The target is a protein from Burkholderiales bacteria that contains DUF4936, a domain of unknown function. Its binding site lies on a set of β-strands, where aromatic and aliphatic side chains sit among charged ones and the C-terminal strand offers its backbone for pairing. All structures and binding outcomes described here are computed, and none comes from an experiment.

Target sequence: MPAMRELFIYYHLQSIHAAAAEALVIGFQAQLRQQYPPLIPRLLRRSDIGVDGRQTWMETYSTDPMREPRGVTAELEAAIAAQAAVLVPLLDGPRHTEVFSACVS

Starting minibinder, 77 residues: MRRIIRGKKLSEEEENAFWVLEDLARRYSAPIAKTNRTYFYVSESGKFEIILYRDPETGKNIFILKTKDGEVVRIEE

Predicted starting complex, target first:
């Protein structure tokens, strides 16, 4: 099987911004799925919220292997980043992206 | 019973990679036990590798996060 690219994107934000940020992420993830039907987006939150209200979130992006076996292509990665630009003012620091390629032996 | 072994104190970047390991472990526990396959994830940054497999001697699923300095986290379940 060829390697499939998956994106793991993590960042921090203050709890006071969490509701607005969640609405934005849900919105652009839904829009991305509409534009790129094989895309599988998720939004996760760490359970260990700091005493100062600082949260850590992770967006994940993968694809349906039957419909897009390459995973998240560089073009799709760029589209995701462009959509996520609206989120940046709500974040405490940058979005950190780690791209993993998955293989099976 | 789940056991988590940390090889060192993790940096913030390594804690995030550990979160990726935990997420993948949840995804693959049943397939690993069923297919007896090994799954590899290699980061494009070159910083991290993740290895998921079933130990044939103990029957436990093993999930490993590695850096260039070696194994930094192991989950056994």

The binder's first helix lies across the target's strands, while its second strand and the following loop run alongside target residues Val99 to Ser105. Each mutant is made from the best design so far and compared with it, beginning with the starting design.

The first mutant, E44P, alters the loop after the binder's second strand. Glu44 forms a salt bridge with target Arg5 and rests against target Val99, with which it shares a backbone hydrogen bond. Predicted binding is much weaker, and the change is dropped. Pro44 still touches Val99, but both polar links disappear, as do a hydrogen bond from binder Thr38 to target Ser105 and the contact of binder Ser43 with target Phe100. Proline has neither a charge nor a backbone NH, which probably accounts for the loss.

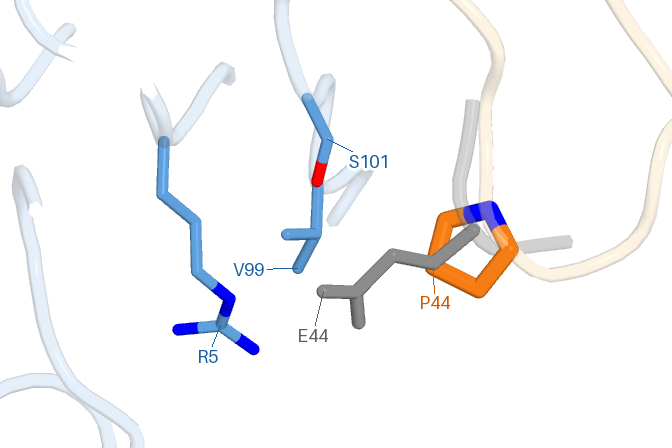
E44P is shown with the old side chain in gray, the new one in orange, and target Arg5, Val99 and Ser101 in blue. Throughout, dashed lines are the polar contacts of just the one model drawn; a bond that most other predictions lack is treated as absent in the text.

R37E reverses the charge of binder Arg37, a loop residue that leans on target Val104 just before the second strand. Computed binding is essentially unchanged, so arginine stays. Glu37 only grazes Val104, suggesting that neither a positive charge nor close contact is essential here.

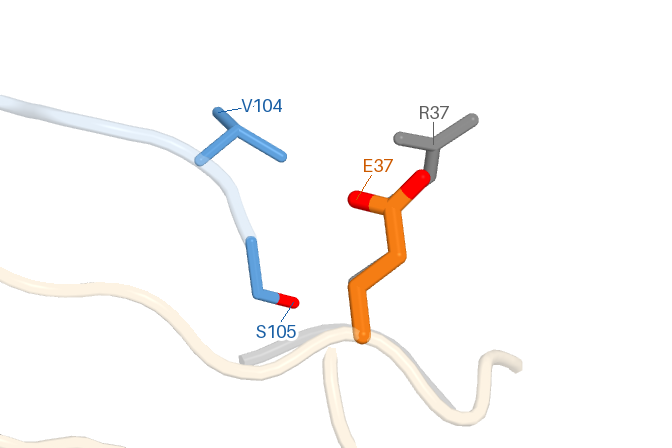
R37E is shown beside target Val104 and Ser105.

D23T, T38G and S43D are made together. In the binder's helix, Asp23 forms a salt bridge with target Arg42. In its second strand, Thr38 pairs with target Ser105, and Ser43 hydrogen-bonds to target Glu98 and touches Phe100. The modelled interaction gets far weaker, and the set is discarded. No reliable bound arrangement emerges. A lost salt bridge, a strand loosened by glycine and an acid placed near Glu98 are all plausible causes, but they cannot be separated.

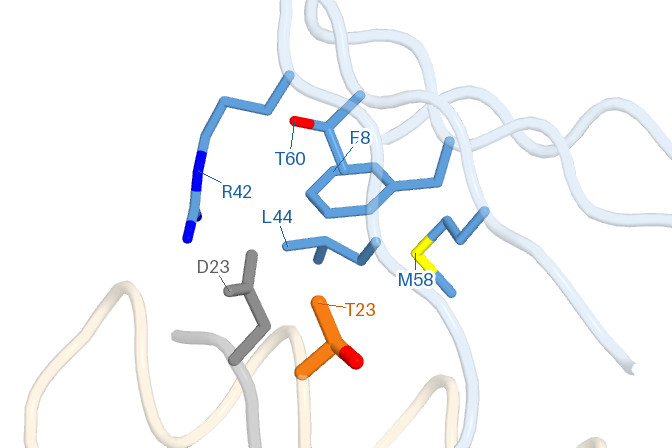
D23T is shown with target Phe8, Arg42, Leu44, Met58 and Thr60.

R37M replaces the binder arginine next to target Val104 with an uncharged, flexible side chain. This mutant underperforms by a wide margin in silico and is not kept. Met37 still lies against Val104, so the contacts do not explain the result. Since glutamate is tolerated, this loop position may prefer a well-solvated side chain to a hydrophobic one.

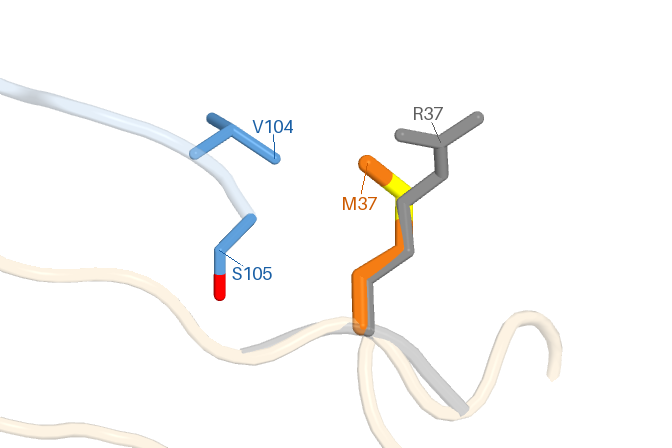
R37M appears next to target Val104 and Ser105.

V20E puts an acid in the binder's helix, where Val20 nestles against target Phe8 and Phe100. The change is expected to reduce affinity sharply, and valine is retained. Glu20 keeps the contact with Phe8, loses that with Phe100 and comes close to target Glu6. The likely costs are repulsion between the acids and the partial removal of a carboxylate from water.

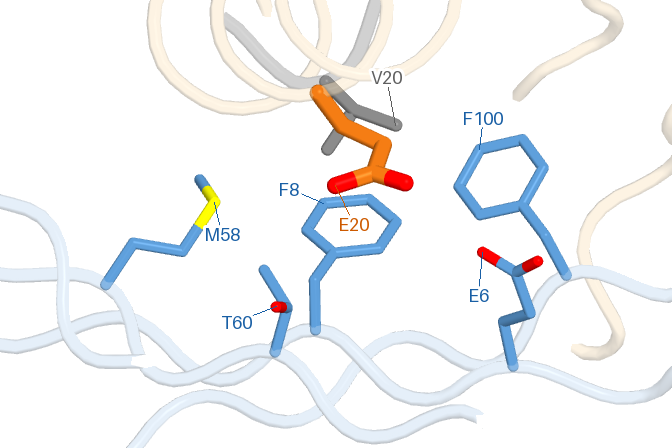
V20E is shown among target Glu6, Phe8, Met58, Thr60 and Phe100.

In E44Y, an aromatic ring replaces the binder glutamate that engages target Arg5 and Val99. Computed binding goes down steeply, so Glu44 remains. Tyr44 preserves both the backbone hydrogen bond and the packing with Val99, but not the salt bridge. That loss is shared with the proline mutant, which points to the charge pairing with Arg5 as an important contribution.

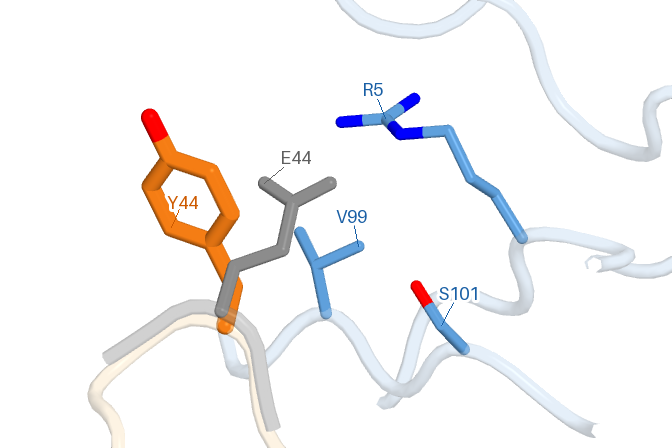
E44Y is shown with target Arg5, Val99 and Ser101.

D23N converts binder Asp23, the salt-bridge partner of target Arg42, into an amide of similar size. Predicted binding is weaker, and the change is set aside. Asn23 hydrogen-bonds to Arg42, and binder Val20 gains a contact with target Met58, but these apparently do not replace the attraction between opposite charges.

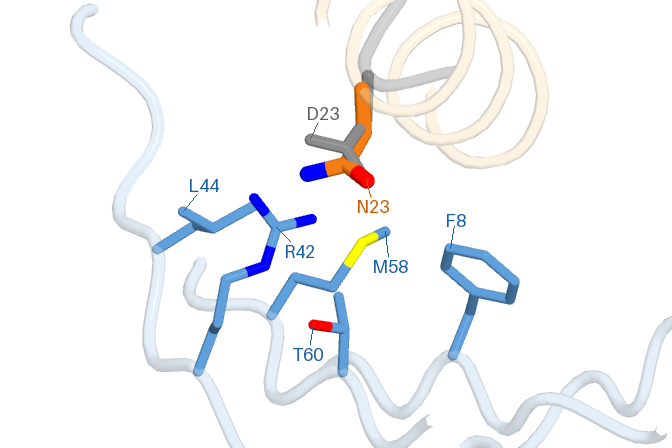
D23N appears with target Arg42 and nearby Phe8, Leu44, Met58 and Thr60.

F40T falls in the binder's second strand, where Phe40 pairs with target Cys103 through the backbone. The mutant outperforms the starting design in silico and becomes the best design so far. Thr40 keeps the same pairing, while binder Thr38 loses a hydrogen bond to target Ser105 but stays paired with it. No new contact explains the gain. Threonine is β-branched and well suited to strands, so it may steady this segment.

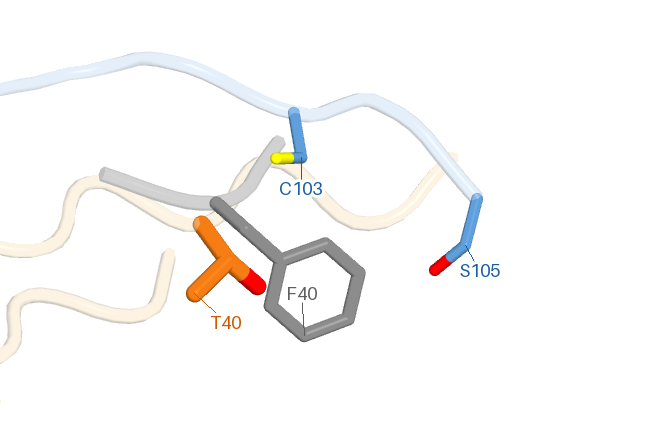
F40T is shown alongside target Cys103 and Ser105.

With Thr40 in place, R26Y, R27N and R37L replace three binder arginines. In the helix, Arg26 has no lasting target contact, and Arg27 forms a salt bridge with target Glu6 while lying near target Arg42. Arg37 meets target Val104 from its loop. Predicted binding is far weaker, and none of the changes is kept. Tyr26 stays clear of the target, Asn27 loses the salt bridge and merely brushes Arg42, and Leu37 still meets Val104. The missing salt bridge or another hydrophobic residue at position 37 could be responsible, but neither is isolated.

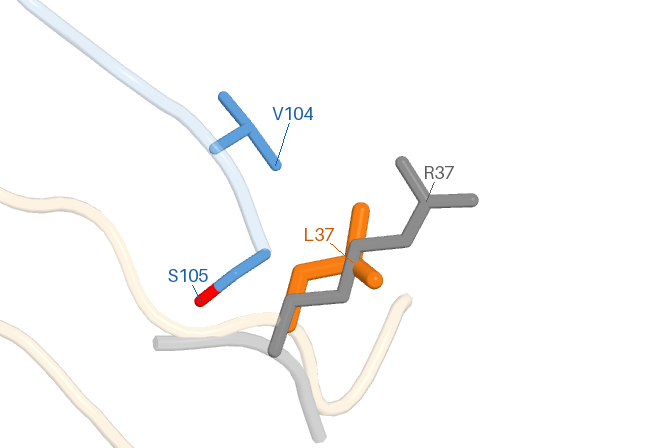
R37L is shown with target Val104 and Ser105.

W19M changes a binder helix residue with a broad footprint, as Trp19 covers target Leu44, Arg45, Arg46, Thr56, Trp57 and Met58. The modelled interaction gets weaker, so tryptophan stays. Met19 reaches all of these except Thr56. Elsewhere, binder Val20 and Asp23 gain contacts with target Met58 and Leu44, respectively, and binder Glu13 is no longer close to target Glu98. A thin, flexible chain probably fills this surface less well than the rigid indole ring.

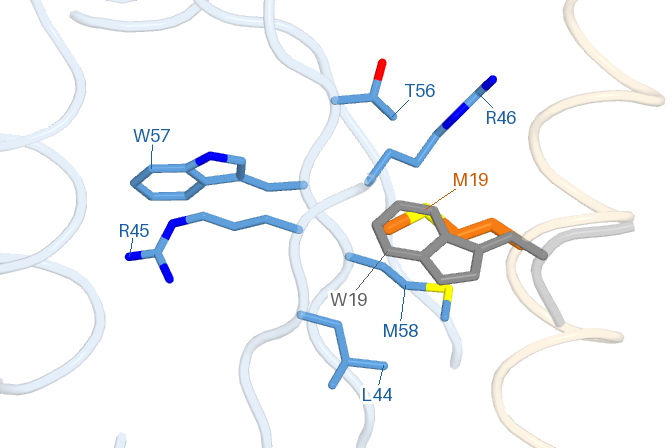
W19M is shown against target Leu44 to Arg46 and Thr56 to Met58.

S43A removes a hydroxyl from the binder's second strand. In the best design so far, Ser43 touches target Phe100 but no longer shows its initial hydrogen bond to target Glu98. Computed binding goes up, and Ala43 is carried forward. The contact with Phe100 persists and no new one appears. A small nonpolar group may suit the aromatic ring better than a hydroxyl with no bonding partner on the target.

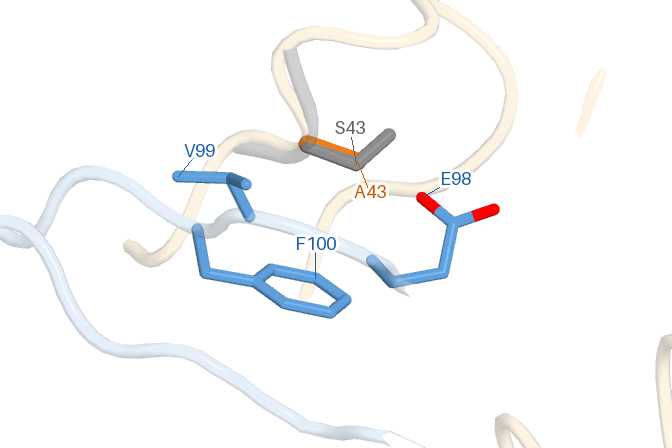
S43A appears beside target Glu98, Val99 and Phe100.

The next mutant combines M1G, R37K and V42T. Binder Met1 has no regular target contact, Arg37 adjoins target Val104, and Val42 in the second strand pairs with the backbone of target Ser101. The combination is expected to enhance affinity, and all three changes are adopted. Gly1 remains off the interface, and Lys37 and Thr42 keep the earlier contacts, while binder Asn16 loses a hydrogen bond to target Arg46. The contacts offer no clear reason for the gain, and no single change can be credited. Lysine does preserve the loop's charge, and threonine the strand's β-branching.

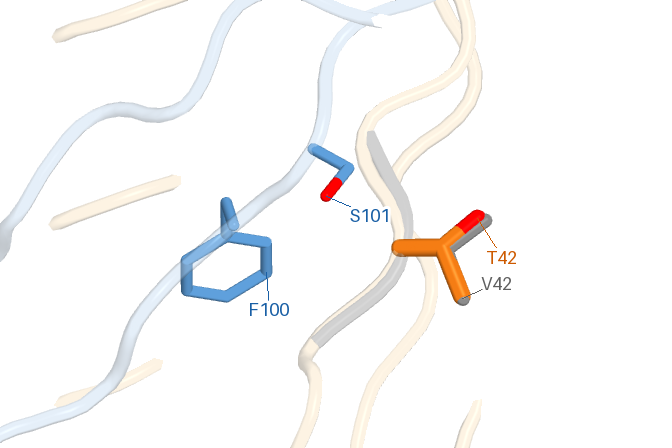
V42T is shown with target Phe100 and Ser101.

F48W, E49T and P56K follow. Phe48, in the binder's third strand, sits against target Glu98 and Phe100, whereas its neighbor Glu49 and the loop residue Pro56 make no consistent target contact. The modelled interaction holds level, and the set is not adopted. Trp48 keeps both contacts and adds a hydrogen bond to Glu98, while Thr49 and Lys56 stay off the interface. Binder Glu15 also gains a backbone hydrogen bond with target Arg46, and binder Glu13 is no longer near Glu98. Position 48 seems to have room for a larger ring, although the added bonds bring no net benefit in this combination.

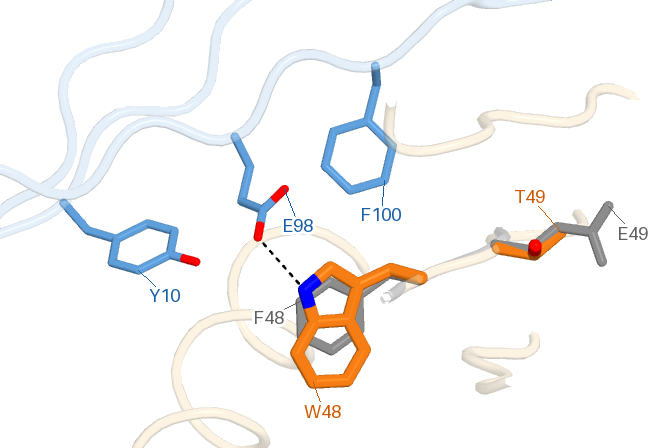
F48W and E49T are shown with target Tyr10, Glu98 and Phe100.

N16W, A43I and I50W enlarge three binder side chains. Asn16 in the helix touches target Tyr10, and Ala43 and Ile50, in the second and third strands, both touch target Phe100. The mutant underperforms in silico and is dropped. Trp16 spreads over target Tyr10, Met58, Glu98 and Phe100, Ile43 additionally reaches Glu98, and Trp50 stays on Phe100. Binder Glu12 and Val20 gain contacts too, but binder Leu24 loses target Phe8, and binder Ser45 and Phe48 lose their links to Glu98. The combined bulk may displace neighbors that already fit well.

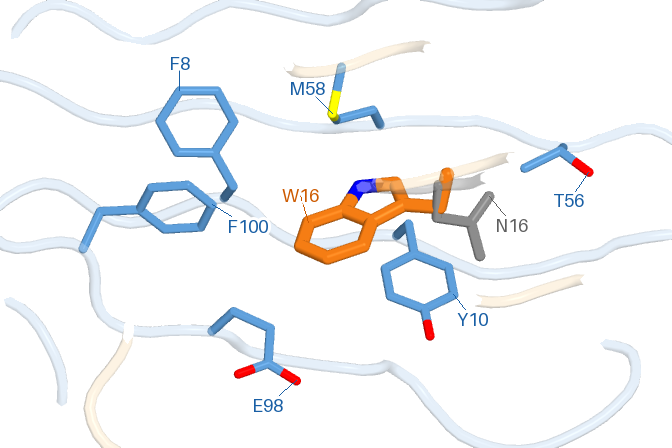
N16W appears among target Phe8, Tyr10, Thr56, Met58, Glu98 and Phe100.

P31V replaces a proline late in the binder's helix that has no persistent contact with the target. Predicted binding is about the same, and Pro31 is retained. Val31 just skims target Met1, and binder Tyr28 takes over from binder Tyr41 in hydrogen-bonding to target Glu6. The position is probably too peripheral to matter much, and the exchanged bonds may offset each other.

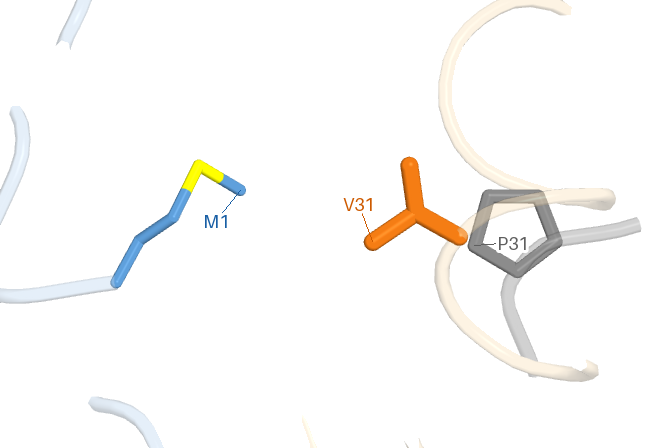
P31V is shown near target Met1.

E49T is now made alone, at a position in the binder's third strand that does not engage the target. Computed binding hardly moves, so glutamate stays. Thr49 likewise finds no partner on the target, consistent with a side chain outside the interface.

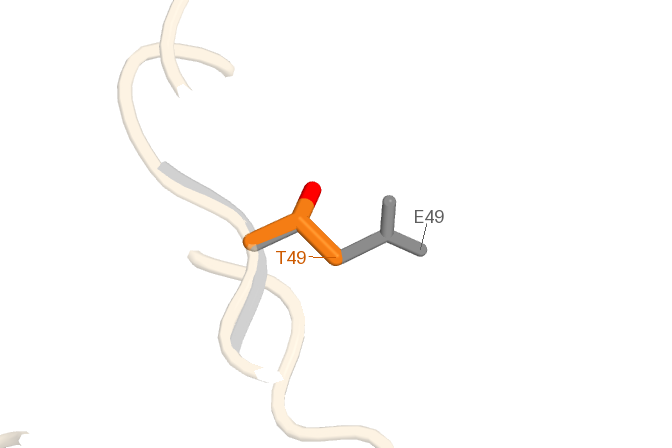
E49T is shown, with no target residue close enough to be drawn.

G7Y, E49T and T67S join the same strand change to two changes in binder loops. None of the original residues holds a target contact. The mutant performs on a par with the best design so far in silico and is not carried forward. The new residues also remain apart from the target, which presumably explains the lack of effect.

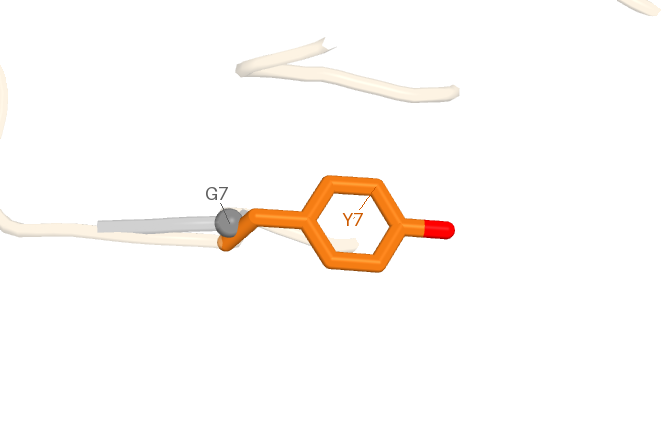
G7Y is shown without target residues, as none lies nearby.

P56K by itself places a lysine in a binder loop where Pro56 has no stable target contact. The change is expected to leave affinity much as it is, and proline is kept. Lys56 does not engage the target either, so its charge probably has little bearing on the interface.

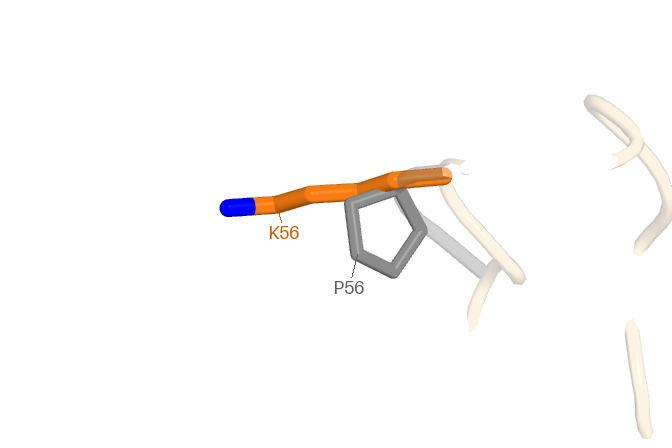
P56K is shown, with no target residue in drawing range.

The best design overall carries M1G, R37K, F40T, V42T and S43A. Its predicted binding is much stronger than that of the starting design, and its interface is modelled with confidence.

Final sequence: GRRIIRGKKLSEEEENAFWVLEDLARRYSAPIAKTNKTYTYTAESGKFEIILYRDPETGKNIFILKTKDGEVVRIEE

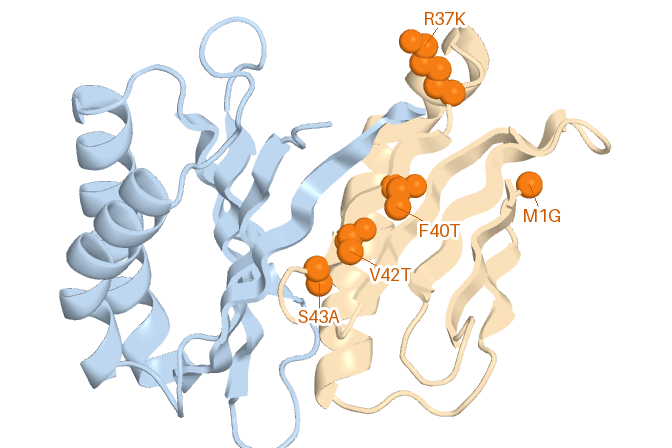
The whole final complex is shown with the target in pale blue, the binder in pale orange and the side chains that differ from the start as orange spheres.

Against this target, the predictions favor a binder that pairs with the C-terminal strand and covers the adjacent nonpolar surface. Binder positions 38, 40, 42 and 44 supply backbone hydrogen bonds to target Ser105, Cys103, Ser101 and Val99. Threonine is favored at 40 and compatible at 42, and a small alanine suits position 43 beside target Phe100, which binder Tyr41, Phe48 and Ile50 also contact. In the helix, the models prefer a broad aromatic side chain at 19 and a compact hydrophobic one at 20. They also favor acids at binder positions 23 and 44, opposite target Arg42 and Arg5. Binder Arg27, opposite target Glu6, appears worth keeping, although it is never changed alone.

The predictions argue against removing those salt bridges, placing an acid at 20, or enlarging 16, 43 and 50 together. Position 37 accepts either charge but fares poorly in the mutants that make it hydrophobic. Changes confined to positions away from the interface have little computed effect, and extra contacts alone do not ensure stronger predicted binding.